# Substitutions in a minibinder against polyketide cyclase

The target is a polyketide cyclase from Pseudomonadota.

Target sequence: MFIWNYSEEVITDATPEQIWAMWQDVSSWPCWDKELQWVRLNGNFTKGSTGRMKSVGGPEVDFTLSHVEPLRSFSDVAKLPLTTLVFDHEYITPPDENVPARIRHAVTMTGWLAPVFGYLIGSKIKNHLRDAMKELSRRALIDDKTIR

Starting binder sequence: MTEEEVIRRVKALHDRKNVEQKVLMVESLLAFFAEDEEDKRILREVRKLLLRFFGEGDYRVLEIFLRVYLREVGEGDVTFRDLVEEFFKAVEED

The two are predicted to dock like this:
């Protein structure tokens, strides 16, 4: 059983509420993640909700929210052929108030065919994940619907 | 990671004598692109051929499939029919 993984952390000036607003607005994900053509979620942003997404140049993929902790973290799981794809998202508040907050996105592929999907999509993830996260953070501040 | 390294790792994960596992790998990768009932019908016929190939110990068919798959899917916007056509064309040429 193979494992492929990659993660990025970026500094954010956005609050947990501002980042959460962006994460839970699933249909807007392509606005900050240019590797996505569209995403939709069935029902509420809660554990067990299912959705579907399409990457640019790729096939449509079903996913499920496997973990949702408001204002802090969530995960979604997609099933690829003999490969489980997990996306983890976390807002990190450091103990020292002089250290800026961060967001972390991590991708893990496990399974018999994880090497295939690591080859096919892994470099796109490595090349674009950090930029998508920076754009997420920027939009969270500019499009802020939580505070005026 | 290179195409050769991906092929080597996938081959190392399966028992060379486990025909059903090899069929499942190829079938699962193809099924991901199957959209309509005709694609599914073709997939069932492909599955029968894979059982024969692997049952006869022809593991070169798995390598051929993986090379075609990585190439065609890596280029993007491939269809089920494209994958099947390129696979059997490559088998004929081998």
């Amino acid at each position: 059983m193979f494992i492929w993984n990659y993660s990025e952390e970026v500094i954010t000036d956005a609050t947990p509420e501002q980042i959460w607003a962006m994460w839970q607005d699933v249909s807007s994900w392509p606005c900050w993640d240019k590797e996505l053509q569209w995403v939709r979620l069935n029902g509420n942003f809660t554990k067990g909700s299912t959705g579907r997404m399409k990457s640019v140049g790729g096939p449509e993929v079903d996913f499920t929210l496997s973990h949702v902790e408001p204002l802090r973290s969530f995960s979604d799981v997609a099933k690829l052929p003999l490969t489980t794809l997990v996306f983890d998202h976390e807002y990190i508040t450091p103990p020292d108030e002089n250290v800026p907050a961060r967001i972390r996105h991590a991708v893990t592929m496990t399974g018999w065919l994880a090497p295939v999907f690591g080859y096919l999509i892994g470099s796109k993830i490595k090349n674009h994940l950090r930029d998508a996260m920076k754009e997420l953070s920027r939009r969270a501040l500019i499009d802020d619907k939580t505070i005026r | 990671m290179t195409e050769e390294e991906v092929i080597r790792r996938v081959k190392a994960l399966h028992d060379r004598k486990n025909v059903e596992q090899k069929v499942l790998m190829v079938e699962s990768l193809l099924a991901f692109f199957a959209e309509d009932e005709e694609d599914k019908r073709i997939l069932r016929e492909v599955r029968k051929l894979l059982l024969r190939f692997f049952g006869e110990g022809d593991y070169r068919v798995l390598e051929i499939f993986l090379r075609v798959y990585l190439r065609e899917v890596g280029e993007g916007d491939v269809t089920f029919r494209d994958l099947v056509e390129e696979f059997f064309k490559a088998v004929e040429e081998d």

All structures and binding outcomes here come from computation, not from experiment.

## Step 1: Gln21Tyr/Leu29Phe

In binder helix 2, Gln21 only grazes target Trp112, while Leu29 rests against target Pro81, Leu113 and Phe117. What happens when both become aromatic?

The variant is predicted to bind far worse, so the starting design remains the reference, the best design so far. The model cannot place the variant reliably on the target. Phenylalanine may be too bulky for the space leucine fills, but either substitution could be responsible.

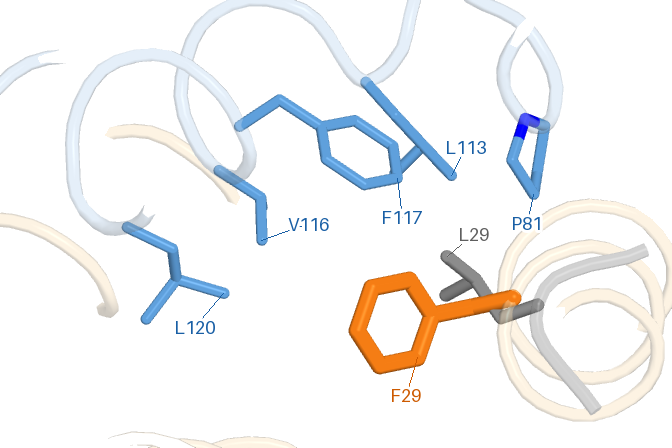
Leu29Phe is shown with the old side chain in gray, the new one in orange, and target Pro81, Leu113, Val116, Phe117 and Leu120 in blue. The close-ups each come from a single predicted structure, whose polar contacts are dashed; the description keeps to bonds found in a majority of the models.

## Step 2: Asn18Pro

Binder Asn18 lies in a loop and has no lasting contact with the target. Does a proline there matter?

Predicted affinity is about the same, and the reference stays. Pro18 also makes no stable contact, and binder Ser28 loses its contact with target Leu82. The loop seems to tolerate a more restricted backbone without profiting from it.

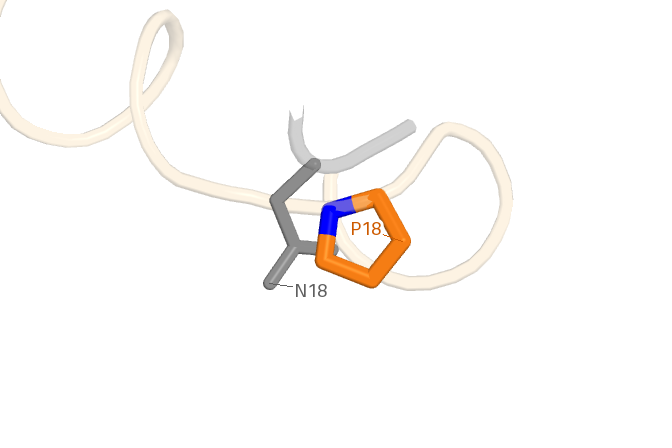
Asn18Pro is shown with no target residue near enough to draw.

## Step 3: Arg9Lys/Phe32Leu

Arg9 in binder helix 1 touches target Phe2, and Phe32 in helix 2 meets target Pro59, Leu80 and Pro81. How do two smaller side chains fare?

The pair ranks higher and becomes the reference. Lys9 keeps target Phe2 and adds Pro115, while Leu32 keeps both target prolines and trades Leu80 for Phe117. Binder Val10 gains target Leu113, and binder Ser28 loses target Leu82. The smaller residues may let the helices settle against this hydrophobic surface, though neither can be credited alone.

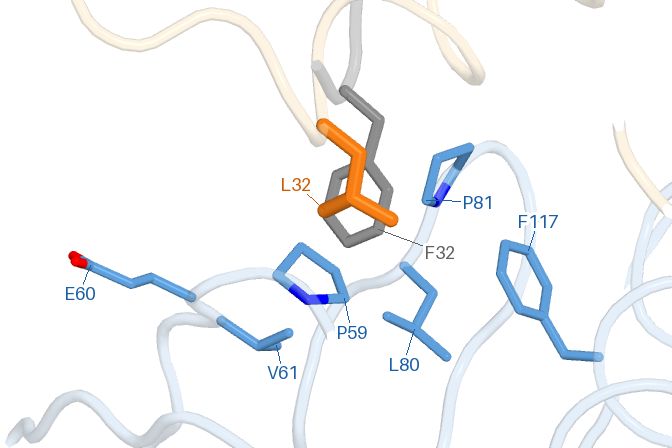
Phe32Leu appears among target Pro59, Leu80, Pro81 and Phe117.

## Step 4: Leu32Arg/Phe33His

Binder Leu32 now touches target Pro59, Pro81 and Phe117, and its neighbor Phe33 lies against target Pro59. What follows from making both polar?

Predicted affinity falls sharply, and the pair is dropped. No dependable bound arrangement emerges. The likely cost is putting a charge and a polar ring against nonpolar side chains, which cannot replace the hydrogen bonds these groups make with water.

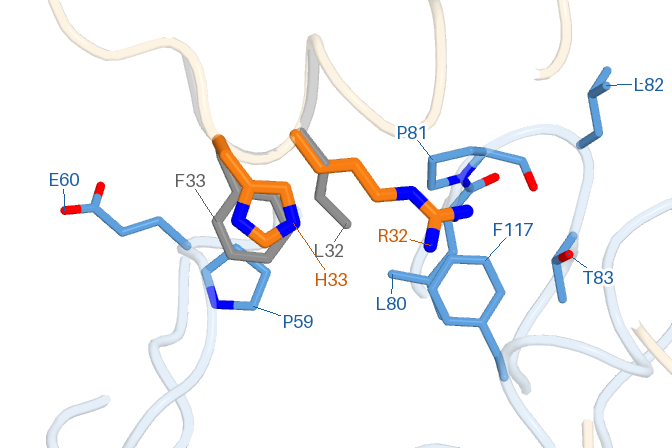
Leu32Arg/Phe33His is drawn with target Pro59, Glu60, Leu80, Pro81 and Phe117.

## Step 5: Glu3Val/Phe33Asp

Glu3 in binder helix 1 leans on target Tyr119, and binder Phe33 on target Pro59. What if the first loses a negative charge and the second gains one?

By the model, this variant is much less likely to bind, and the reference holds. Its position on the target is uncertain. Aspartate is probably a poor replacement for a ring packed against proline, although Glu3Val may contribute too.

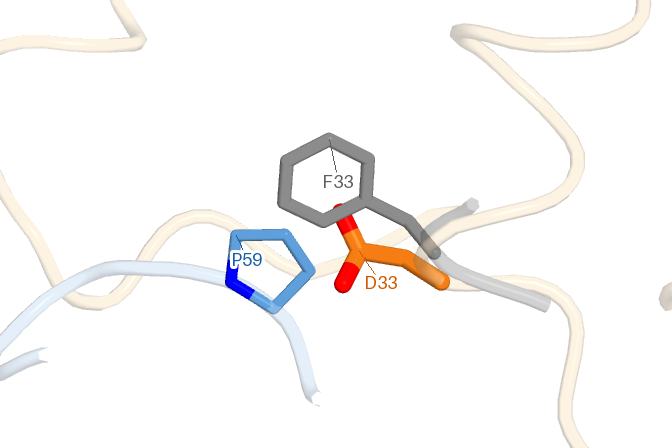
Phe33Asp is shown beside target Pro59.

## Step 6: Leu29Phe/Leu70Lys

Binder Leu29 contacts target Pro81, Leu113 and Phe117, while Leu70 in binder helix 4 contacts target Val116, Tyr119 and Leu120. What comes of enlarging one and charging the other?

The variant ranks far lower and is set aside. The model finds no convincing complex. Lysine plausibly brings charge into a hydrophobic patch, and Leu29Phe is shared with step 1, which makes it suspect without isolating its effect.

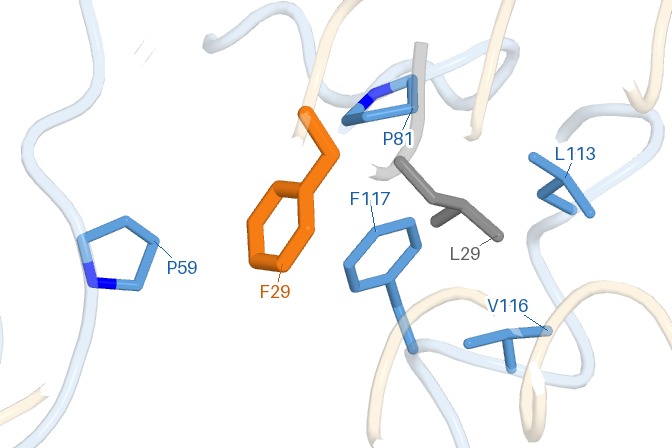
Leu29Phe appears with target Pro59, Pro81, Leu113, Val116 and Phe117.

## Step 7: Val10Glu

Val10 in binder helix 1 sits against target Leu113 and Pro115. How does glutamate do in its place?

The predicted effect is strongly negative, so valine stays. No new contacts can be assigned with confidence. This substitution stands alone, and the probable reason for its effect is the cost of burying a carboxylate against nonpolar residues.

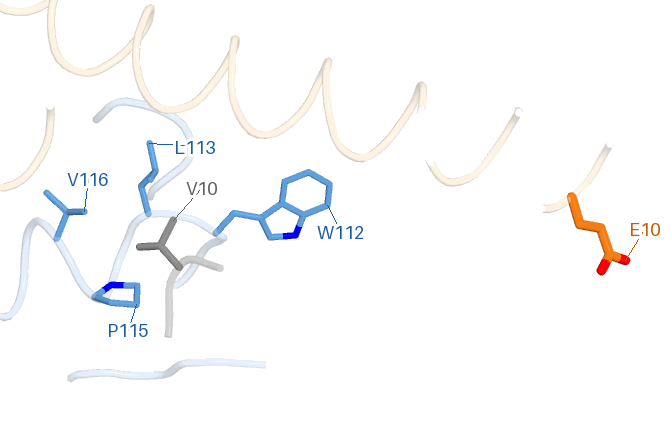
Val10Glu is drawn with target Trp112, Leu113, Pro115 and Val116.

## Step 8: His14Phe

His14, also in binder helix 1, has no consistent target partner. What does a nonpolar ring change?

This design is predicted to bind better and becomes the reference. Phe14 has no consistent partner either. Elsewhere, binder Met25 gains target Trp112 and binder Leu32 gains target Leu80, while binder Tyr69 and Leu70 both lose target Val116. The benefit may be indirect, through a shift in how the helices sit.

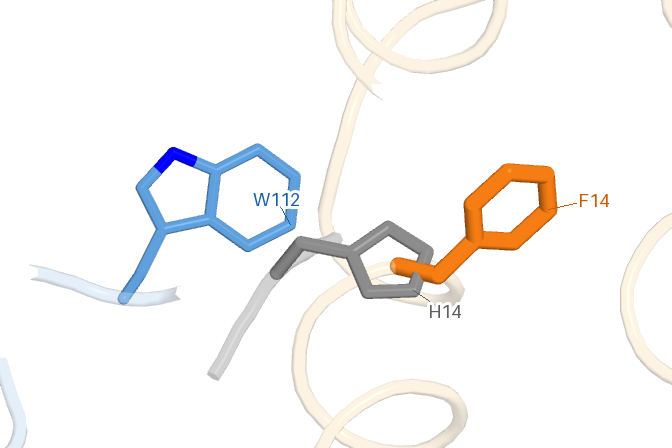
His14Phe is shown with target Trp112.

## Step 9: Asp77Glu

The backbone of Asp77, in a binder loop, forms a hydrogen bond with the backbone of target Gly57. What does lengthening the side chain by one carbon do?

Predicted affinity falls steeply, and aspartate is retained. The model no longer settles on a bound position. A backbone contact does not directly explain this result; perhaps the shorter side chain helps hold the loop in the shape that the bond requires.

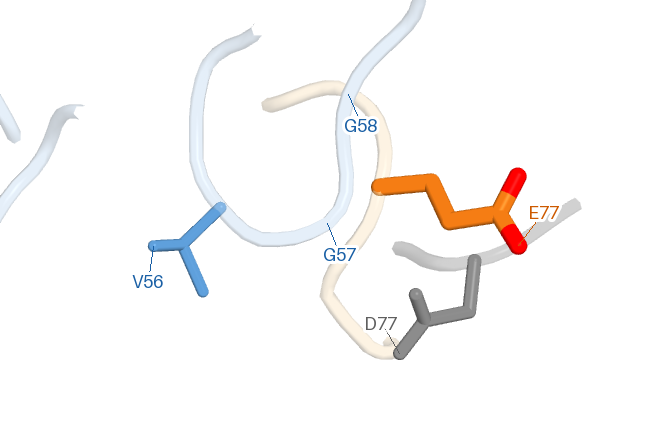
Asp77Glu appears beside target Val56, Gly57 and Gly58.

## Step 10: Phe33Tyr/Asp39Glu

Binder Phe33 touches target Pro59, whereas Asp39 in binder helix 3 has no regular target contact. How do two conservative substitutions fare together?

They rank far lower, and neither is kept. The modelled complex is too uncertain to read. Tyrosine's hydroxyl may be unwelcome, in keeping with the other polar replacements at position 33, but Asp39Glu cannot be excluded as a cause.

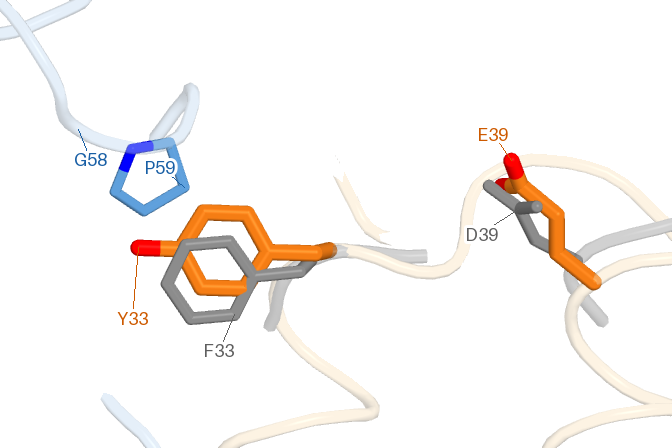
Phe33Tyr/Asp39Glu is drawn with target Gly58 and Pro59.

## Step 11: Leu13Val/Gly55Ser

Leu13 in binder helix 1 meets target Phe2 and Trp112, and Gly55 in binder helix 3 makes no stable target contact. What results from valine and serine at these positions?

Predicted affinity rises, and both enter the reference. Val13 keeps the two aromatic partners, Ser55 gains none, and binder Met25 loses target Trp112. These contacts do not explain the gain. Serine might stabilize the helix relative to glycine, but the two substitutions are not separated.

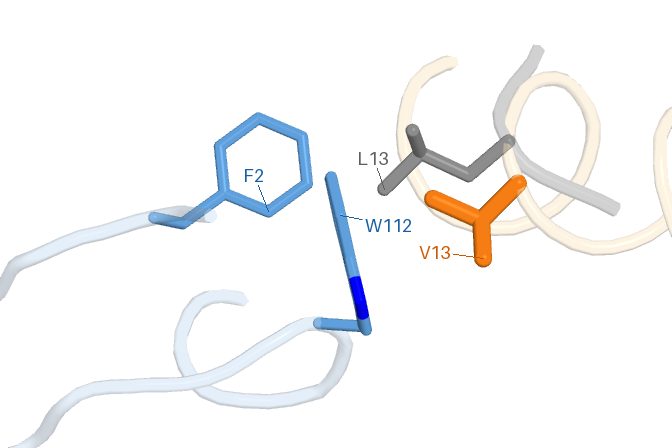
Leu13Val is shown with target Phe2 and Trp112.

## Step 12: Met1Phe

Met1, in the loop at the binder's N-terminus, touches target Pro115. What is the effect of an aromatic residue here?

The variant is predicted to bind worse, so methionine stays. Phe1 keeps target Pro115 and also reaches target Trp4, so the contacts do not account for the decline. An added contact need not improve a prediction.

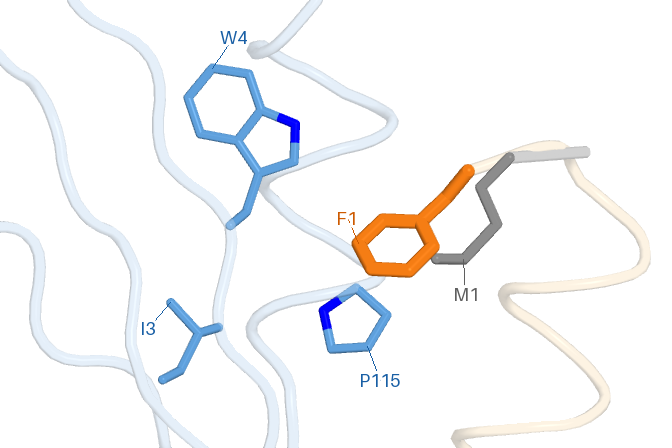
Met1Phe appears with target Ile3, Trp4 and Pro115.

## Step 13: Leu24Glu

Leu24 in binder helix 2 touches target Leu82 in the starting design but has no persistent contact in the reference. What happens when it becomes charged?

The design is more likely to bind, by the model, and takes over as the reference. Glu24 makes no persistent contact either, leaving the gain unexplained by the interface. If the position faces water, glutamate may suit it better than leucine does.

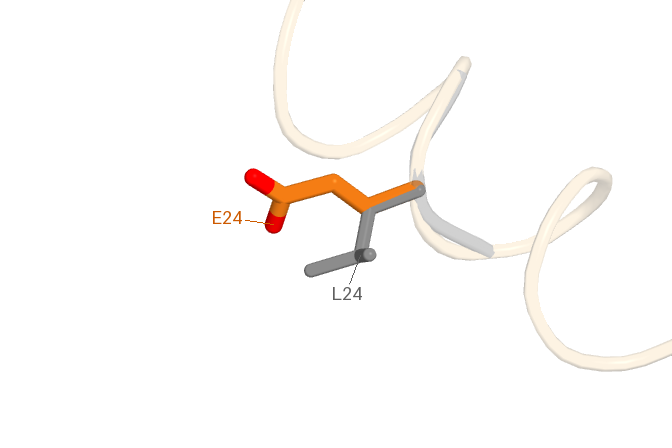
Leu24Glu is shown without target residues, as none lies close enough.

## Step 14: Leu32Tyr

In the reference, binder Leu32 lies against target Leu80, Pro81 and Phe117. How does tyrosine compare?

It ranks lower, and leucine is kept. Tyr32 touches target Pro59, Leu80 and Pro81 but not Phe117, just as the original phenylalanine does. Binder Ser28 loses target Pro81, and binder Tyr69 regains target Val116. With step 3, this suggests that leucine fits toward target Phe117 better than a flat ring.

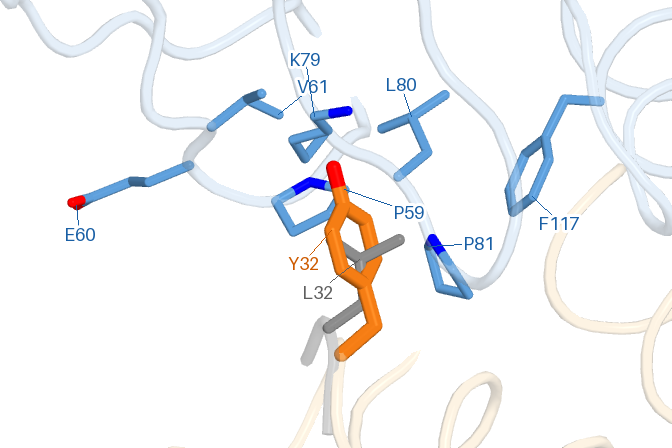
Leu32Tyr is drawn among target Pro59, Leu80, Pro81 and Phe117.

## Step 15: Val6Tyr/Met25Ile

Val6 in binder helix 1 contacts target Pro115, Val116 and Tyr119, and Met25 in binder helix 2 contacts target Leu82 and Leu113. What do a larger residue and a branched one bring?

The predicted effect is large and negative, leaving the reference unchanged. No trustworthy placement is found. Tyrosine may overfill valine's site, or isoleucine may lack methionine's reach and flexibility; this step cannot distinguish the two.

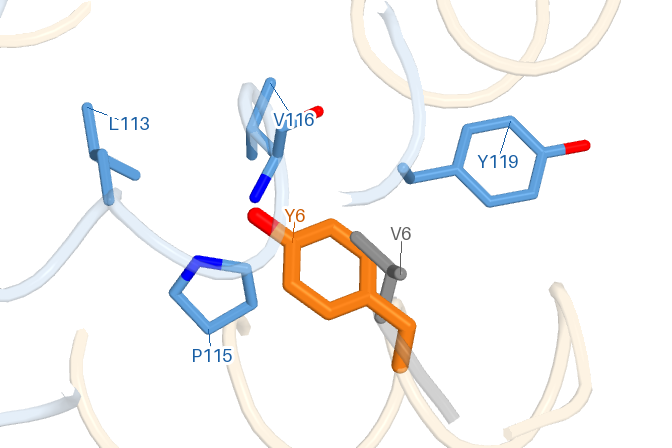
Val6Tyr appears with target Leu113, Pro115, Val116 and Tyr119.

## Step 16: Phe33Asp

Binder Phe33 still rests on target Pro59. What does aspartate do without an accompanying substitution?

The variant is predicted to bind far worse and is discarded. The model again gives no reliable complex. Phe33Asp could therefore account for step 5 by itself, probably because a short, charged side chain cannot cover the proline as the ring does.

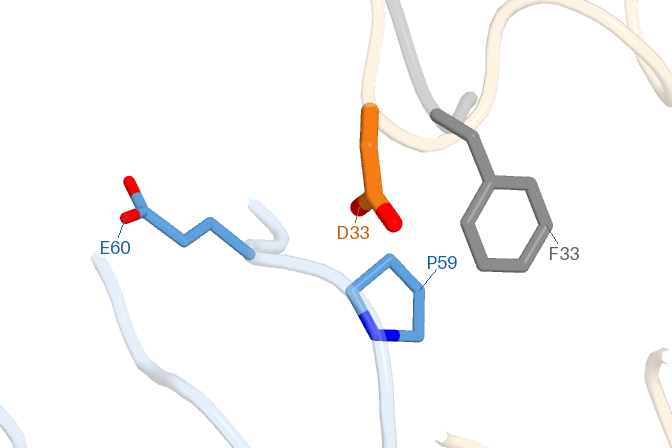
Phe33Asp is shown with target Pro59 and Glu60.

## Arg9Lys/Leu13Val/His14Phe/Leu24Glu/Phe32Leu/Gly55Ser

The best design is the reference from step 13, which carries these six substitutions. It ranks far higher than the start, and its interface is modelled with confidence.

Final binder sequence: MTEEEVIRKVKAVFDRKNVEQKVEMVESLLALFAEDEEDKRILREVRKLLLRFFSEGDYRVLEIFLRVYLREVGEGDVTFRDLVEEFFKAVEED

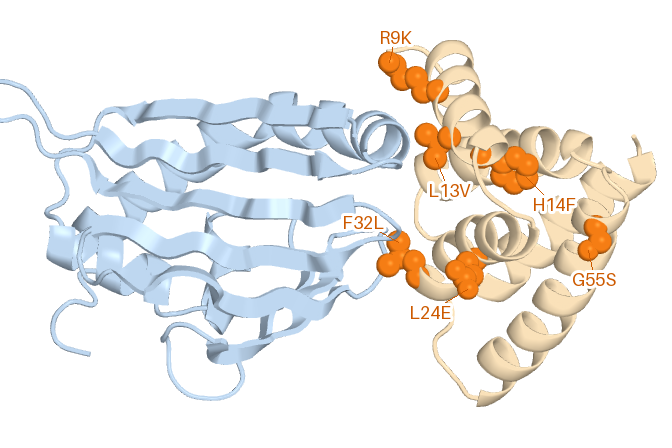
The final complex has the target in pale blue and the binder in pale orange, with side chains that differ from the start as orange spheres.

## What this target wants from a binder

The predictions favor a largely hydrophobic face of closely fitting side chains. In binder helix 1, compact valines at 6, 10 and 13 cover target Trp112, Leu113, Pro115, Val116 and Tyr119, with Lys9 against target Phe2 and Pro115. In helix 2, aliphatic Met25, Leu29 and Leu32 cover target Leu80, Pro81, Leu82, Leu113 and Phe117, and the nonpolar ring of Phe33 meets target Pro59. In helix 4, Tyr69, Leu70 and Val73 gather around target Leu120. Binder position 77 bonds through its backbone to target Gly57, and aspartate is strongly preferred there to glutamate.

The clearest things to avoid, by the model, are acidic residues at binder positions 10 and 33, with smaller penalties for tyrosine at 32 and phenylalanine at 1. Paired substitutions also cast doubt on aromatic rings at 6 and 29, positive charges at 32 and 70, and polar rings at 33. The predictions also reward attention to positions outside the contact face, where His14Phe and Leu24Glu each raise predicted affinity.